User: The target is the DNA mismatch repair protein MutT from Devosia sp. Root436.

Target sequence: MQKRPSSRLLVLNGEQHVLLFKFEHKRGPLAGQAFWATPGGGVDEGESFEDAARRELYEEVGMRVSEIGMQVAQRTAIFAMPTGEMVEADERYFLVRAETGAAVSHEYWTELEREVMAAHRWWSPAEIQSANEQIWPEDVSKMLIDAGAWPSIS

Starting minibinder sequence: MSLEEKLEQLIEMVVEGVAQMDPRDYADVVDVADEVVHRLLREAVAGPGAESDEDLSPEEREEVERLKREFFRELFRRIEEARRARQ

Here is the predicted structure of the unmutated complex.
Amino acid sequence: MQKRPSSRLLVLNGEQHVLLFKFEHKRGPLAGQAFWATPGGGVDEGESFEDAARRELYEEVGMRVSEIGMQVAQRTAIFAMPTGEMVEADERYFLVRAETGAAVSHEYWTELEREVMAAHRWWSPAEIQSANEQIWPEDVSKMLIDAGAWPSIS
Amino acid sequence: MSLEEKLEQLIEMVVEGVAQMDPRDYADVVDVADEVVHRLLREAVAGPGAESDEDLSPEEREEVERLKREFFRELFRRIEEARRARQ
Repeated sequence: MQKRPSSRLLVLNGEQHVLLFKFEHKRGPLAGQAFWATPGGGVDEGESFEDAARRELYEEVGMRVSEIGMQVAQRTAIFAMPTGEMVEADERYFLVRAETGAAVSHEYWTELEREVMAAHRWWSPAEIQSANEQIWPEDVSKMLIDAGAWPSIS
Repeated sequence: MSLEEKLEQLIEMVVEGVAQMDPRDYADVVDVADEVVHRLLREAVAGPGAESDEDLSPEEREEVERLKREFFRELFRRIEEARRARQ
């Protein structure tokens, strides 16, 4: 079974809006597909989930932090690749509060990120709830509510 | 198993897999699916002895690519359909 550990970031601004990146494929079989997702990526060999979260935050958002904080959510999935090889995905989510006036930086994006990442946006709770576009993780609102960052709605 | 049945089984497998992953990782699954589909279609178009694209005429290569476009069009339609059903 192939393991795919990743660290993802729930980055909130001063209005408590969450940062999502828009991914849009420009060529290949995925051309024309677009979606929004939290920042983050794979955990490198020898790297903790926390260190990967800090690295990805810097690489994708341009933010440096001394400590990333505690994990606030996790998604685990097991699925088959087209070859039949089984994969275990382990996504761990870390809450990060952006400093007032902090800007998202694209300077350290990898070549793949520059090819597919089209935009960023700060999303309000209402915007997430009414979204028609694909958003990953699909339970991002629940994660933020459970973390105490967003109010519950009854 | 017929070509159509193999392709349908592959679609079902990919749809179930991508439902469980970050879409930014779809490229890995789609790239592997492209390799598997390409091999299946090459065999169907030019026969089991066609082990590489060098064994294909230009017309056969174009037919493989056309059939792959149809496969991926249907695959992404099914992915979207499944996603909306989960909402």

Model: Every structure and every effect on binding described here comes from computation, not experiment.

User: Summarise the predicted binding consequence of the variant with M1P, D28E and A33L.

Model: Reduced binding is predicted, so the starting design stays. In binder helix 2, E28 keeps the salt bridge to target R4, and L33 rests on target P82 as alanine does. Position 1 makes no lasting contact either way. Binder P23 and Y26 both lose hold of target Q134. The bulkier leucine may shift the helix, but no edit can be singled out.

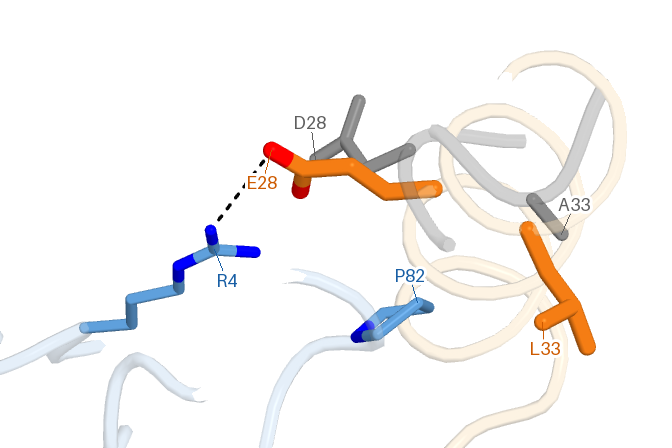
D28E and A33L beside target R4 and P82, with old side chains gray, new ones orange and target residues blue. The close-ups each come from a single predicted structure, whose polar contacts are dashed; only those that persist from model to model count as bonds in the text.

User: I'm tempted to drop E12R from the panel. Would that mean missing a better binder?

Model: No, it is predicted to bind about the same, and is not kept. Neither side chain at this helix 1 position engages the target, which probably explains why reversing the charge matters so little.

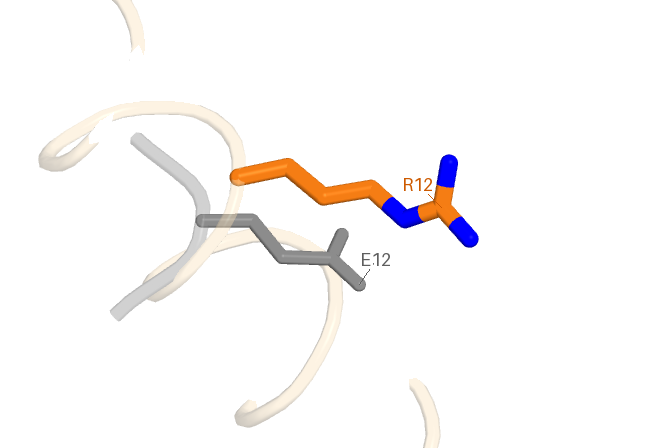
E12R, with no target residue near enough to show.

User: With R86Y, does the binder become less sticky toward the target?

Model: Yes, less sticky in the prediction, so the edit is set aside. R86, at the end of binder helix 3, forms a salt bridge with target E138, while tyrosine finds no steady partner. Binder P23, Y26 and R83 also lose contact with target Q134, so the cost may lie in that wider loosening more than in the bridge itself.

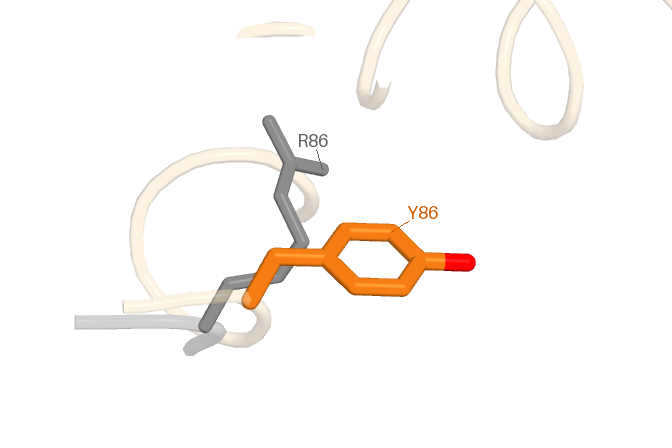
R86Y, with the old binder laid onto the new pose and no target residue near enough to show.

User: Where does the variant with M13I, V32Q and I79V stand relative to the best design so far?

Model: Ahead in predicted binding, and all three edits carry forward. In helix 2, Q32 keeps valine's contacts with target M81 and P82 and reaches on to T83, making a hydrogen bond that valine cannot. In helix 1, I13 holds target A80 but gives up P82. Binder position 79 stays out of the interface. The hydrogen bond is a plausible source of the gain, though it is not tested alone.

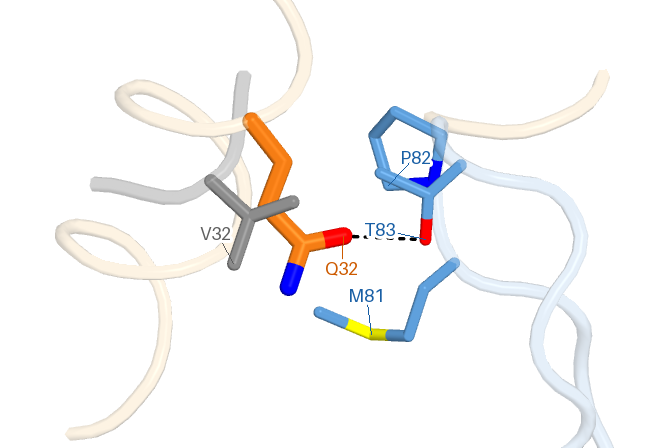
V32Q beside target M81, P82 and T83.

User: Summarise what E16P, Y26W and E60Q together are expected to do to binding.

Model: Binding is predicted to fall, and none is kept. In helix 2, Y26 touches target H25 and hydrogen-bonds to Q134, whereas W26 lies against target L30 and Q33. Binder Q32 also loses its hydrogen bond to target T83. Binder positions 16 and 60 have no steady target contact, but proline lacks the backbone NH a helix needs, so P16 could distort helix 1. The cause remains open.

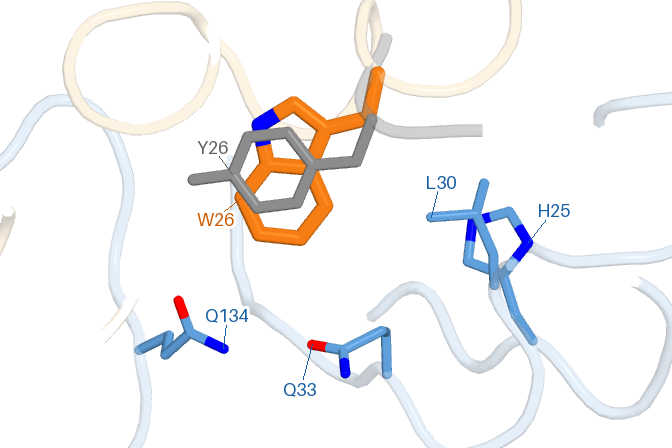
Y26W among target H25, L30, Q33 and Q134.

User: If I drop F72N from the panel, do I miss a better binder?

Model: No, predicted binding is about the same, and F72 stays. This helix 3 ring rests on target P29, a contact the small, polar asparagine loses. Binder V30 also leaves that proline, while Y26 moves onto it and I13 gains target M81 and P82. These new contacts may offset the losses.

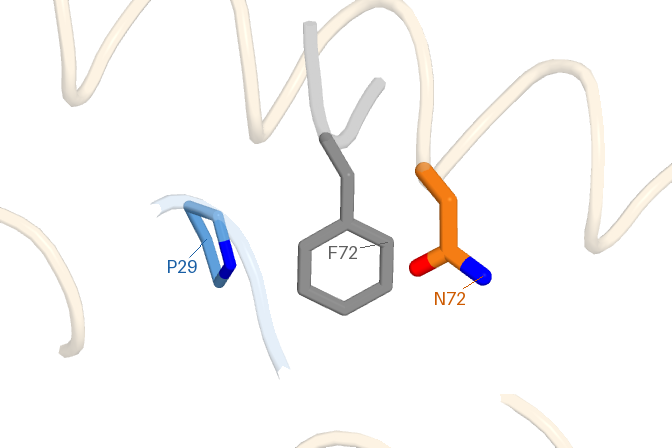
F72N near target P29.

User: Does A33E make the binder less sticky toward the target?

Model: Yes, far less sticky by prediction, so alanine stays. Both residues contact target P82 from helix 2, but glutamate brings bulk and charge against a nonpolar ring that cannot pair with it. Binder L10 loses target P82, Q20 loses F79 and P23 loses Q134. Together with the earlier variant containing A33L, this suggests that the spot suits a small, nonpolar side chain.

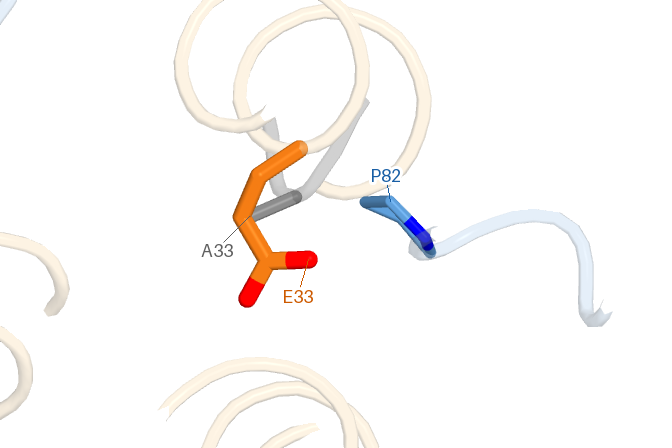
A33E against target P82.

User: Where does R83E stand against the best design so far?

Model: Level in predicted binding, so it is not adopted. R83 in helix 3 leans on target Q134, while glutamate only grazes target L30 and Q134. Binder F72 also slips off target P29. Both lost contacts appear to be dispensable.

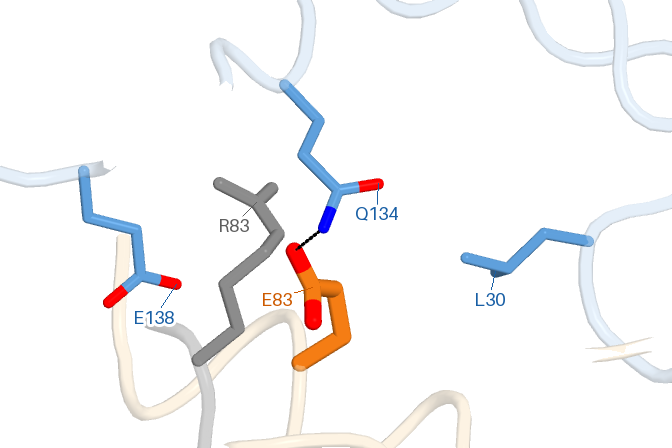
R83E near target L30, Q134 and E138.

User: Summarise the predicted effect of G17D on binding.

Model: Weaker binding is expected, and glycine stays. G17 in helix 1 hardly reaches target F79. Aspartate does press against it, but binder I13 loses target A80. A charged group probably fits poorly against this aromatic ring and may nudge the helix away, so an added contact need not help.

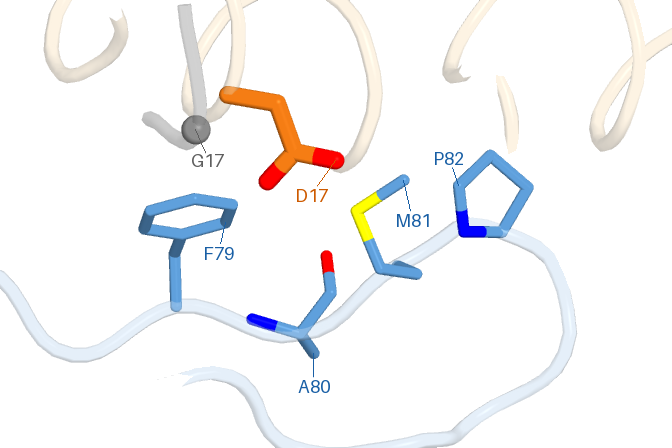
G17D beside target F79, A80, M81 and P82.

User: I'm tempted to drop P23I. Would I be passing over a better binder?

Model: No, drop it; predicted binding declines. P23, at the start of helix 2, nestles against target F35, Q134 and W136. Isoleucine keeps the two aromatic partners but loses Q134. Next door, binder R24 loses target F35 and its hydrogen bond to the T38 backbone. Proline's compact, rigid ring likely sets up this turn for both residues.

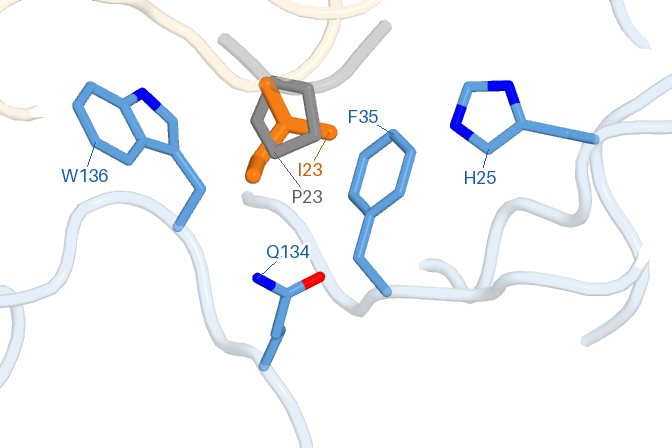
P23I among target H25, F35, Q134 and W136.

User: With D22N, does the binder become less sticky?

Model: No, it is modelled as about equally sticky, and D22 stays. From the loop between helices 1 and 2, aspartate touches target W136 and forms a salt bridge with R8. Asparagine keeps W136 and trades the bridge for a hydrogen bond to target E91. With both positive and negative target residues nearby, the two pairings seem roughly interchangeable.

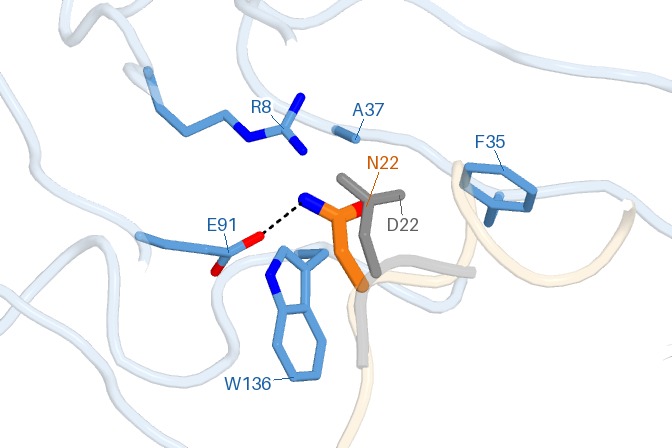
D22N among target R8, F35, A37, E91 and W136.

User: How does the variant with D31E, F76L and R86G compare with the best design so far?

Model: It is predicted to be level, and is not carried forward. E31 in helix 2 loses aspartate's salt bridge to target R27, and G86 loses the one to target E138. In helix 3, L76 covers target P29 as well as the L30 that phenylalanine touches. Either that packing compensates or these bridges add little, as is common for solvent-exposed ion pairs.

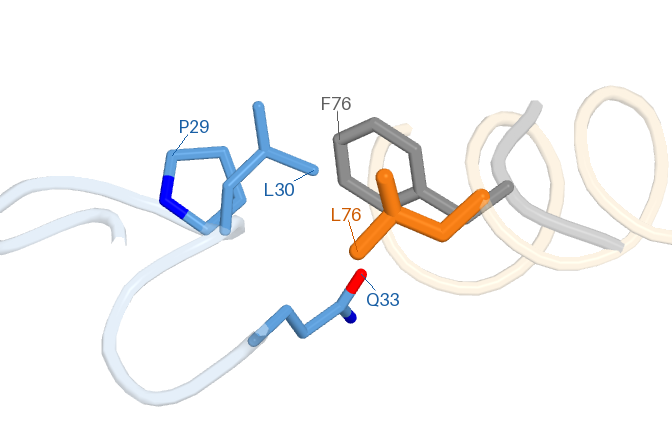
F76L beside target P29, L30 and Q33.

User: Summarise the binding consequence expected for R86H.

Model: Predicted binding is essentially unaltered, so R86 remains. Histidine replaces the salt bridge to target E138 with a hydrogen bond, and helix 3 contacts reshuffle around target G28, P29 and L30. Since the variant containing R86G is level too, a positive charge here seems optional, and the bridge alone is unlikely to explain the result with R86Y.

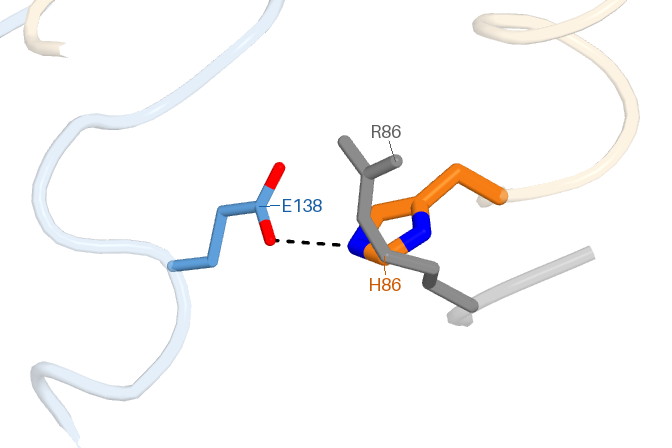
R86H beside target E138.

User: I'm tempted to drop Y26W on its own. Would that mean missing a better binder?

Model: Yes, keep it; it is predicted to bind better and becomes the best design so far. Tyrosine's contact with target H25 and hydrogen bond to Q134 give way to tryptophan lying against target L30 and Q134. The broader ring probably buries more surface, outweighing the lost bond. This suggests that the earlier decline with Y26W stems from E16P, E60Q or the combination.

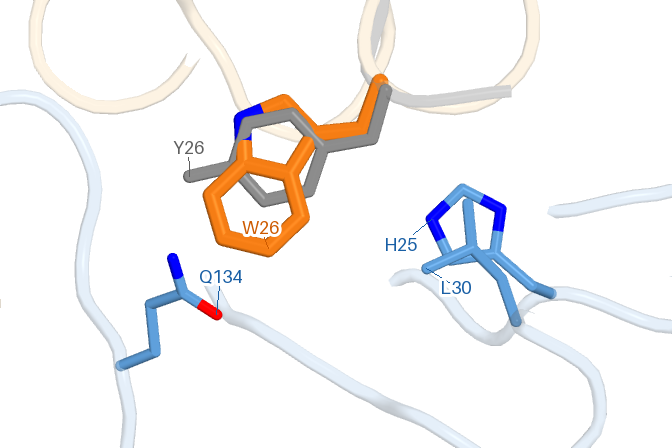
Y26W near target H25, L30 and Q134.

User: Does M21R leave the binder less sticky toward the target?

Model: Yes, less sticky in the prediction, so methionine stays. M21, in the loop after helix 1, lies on target F79. Arginine keeps that contact and adds target A77, but brings its positive charge close to target R4. Binder Q20 loses target A77 and F79, and P23 loses Q134. Repulsion and displacement of the neighbouring glutamine may both contribute.

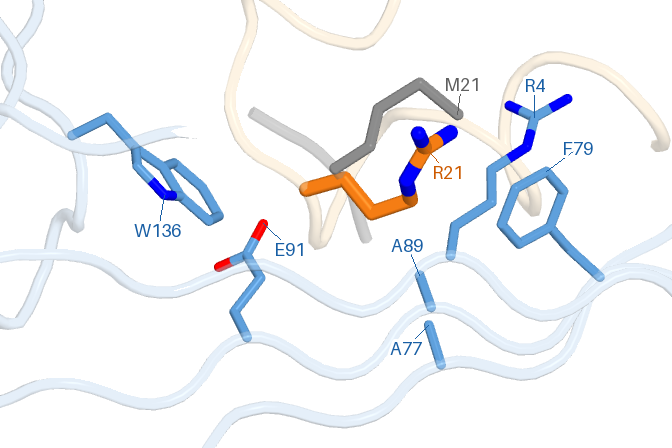
M21R near target R4, A77, F79 and E91.

User: Where does the variant with I13V, M21Q and D22N stand relative to the best design so far?

Model: Behind in predicted binding, so it is not kept. V13 still touches target A80, Q21 still touches F79, and N22 again swaps target R8 for E91. Binder Q20 loses target F79, and both P23 and W26 lose Q134. D22N alone changes little on an earlier design, so suspicion falls on the smaller V13 or the more polar Q21, though neither is isolated.

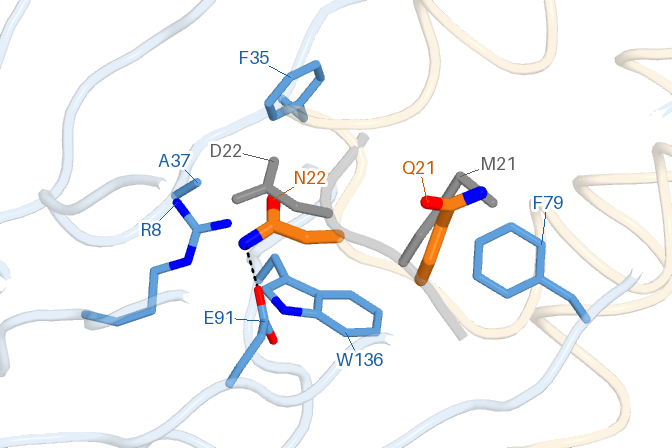
D22N and M21Q near target R8, F79, E91 and W136.

User: Which design is best overall, and what does this target want from a binder?

Model: The best carries M13I, Y26W, V32Q and I79V. It is predicted to bind far better than the start, with a confidently modelled interface.

Final sequence: MSLEEKLEQLIEIVVEGVAQMDPRDWADVVDQADEVVHRLLREAVAGPGAESDEDLSPEEREEVERLKREFFRELFRRVEEARRARQ

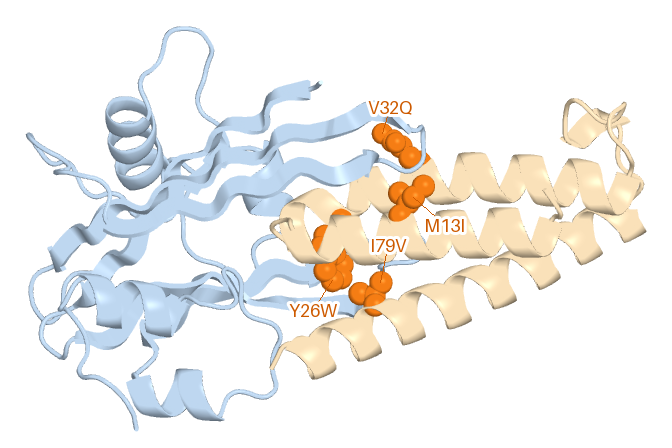
The final complex, with the target pale blue, the binder pale orange and side chains that differ from the start as orange spheres.

The predictions favor mostly nonpolar cover for target F79 to P82, supplied by binder L10, I13, M21, V29, A33 and V36. They favor keeping binder positions 17 and 33 small, and the best design has a glutamine at 32 that hydrogen-bonds to target T83.

At the start of helix 2, they favor proline at binder position 23 against target F35, Q134 and W136, and the large ring of W26 against target L30 and Q134. Most variants predicted to bind less well lose the contact between binder P23 and target Q134. Binder R24 hydrogen-bonds to the target backbone at T38 and G40, while binder position 22 accepts aspartate or asparagine. Binder V30 and F76 cover target P29 and L30, and positions 12, 72 and 83 tolerate the changes tried.

The predictions argue against acidic side chains at binder positions 17 and 33, arginine at 21 near target R4, isoleucine at 23 and tyrosine at 86. Overall, they favor well-fitted packing over preserving any one peripheral salt bridge.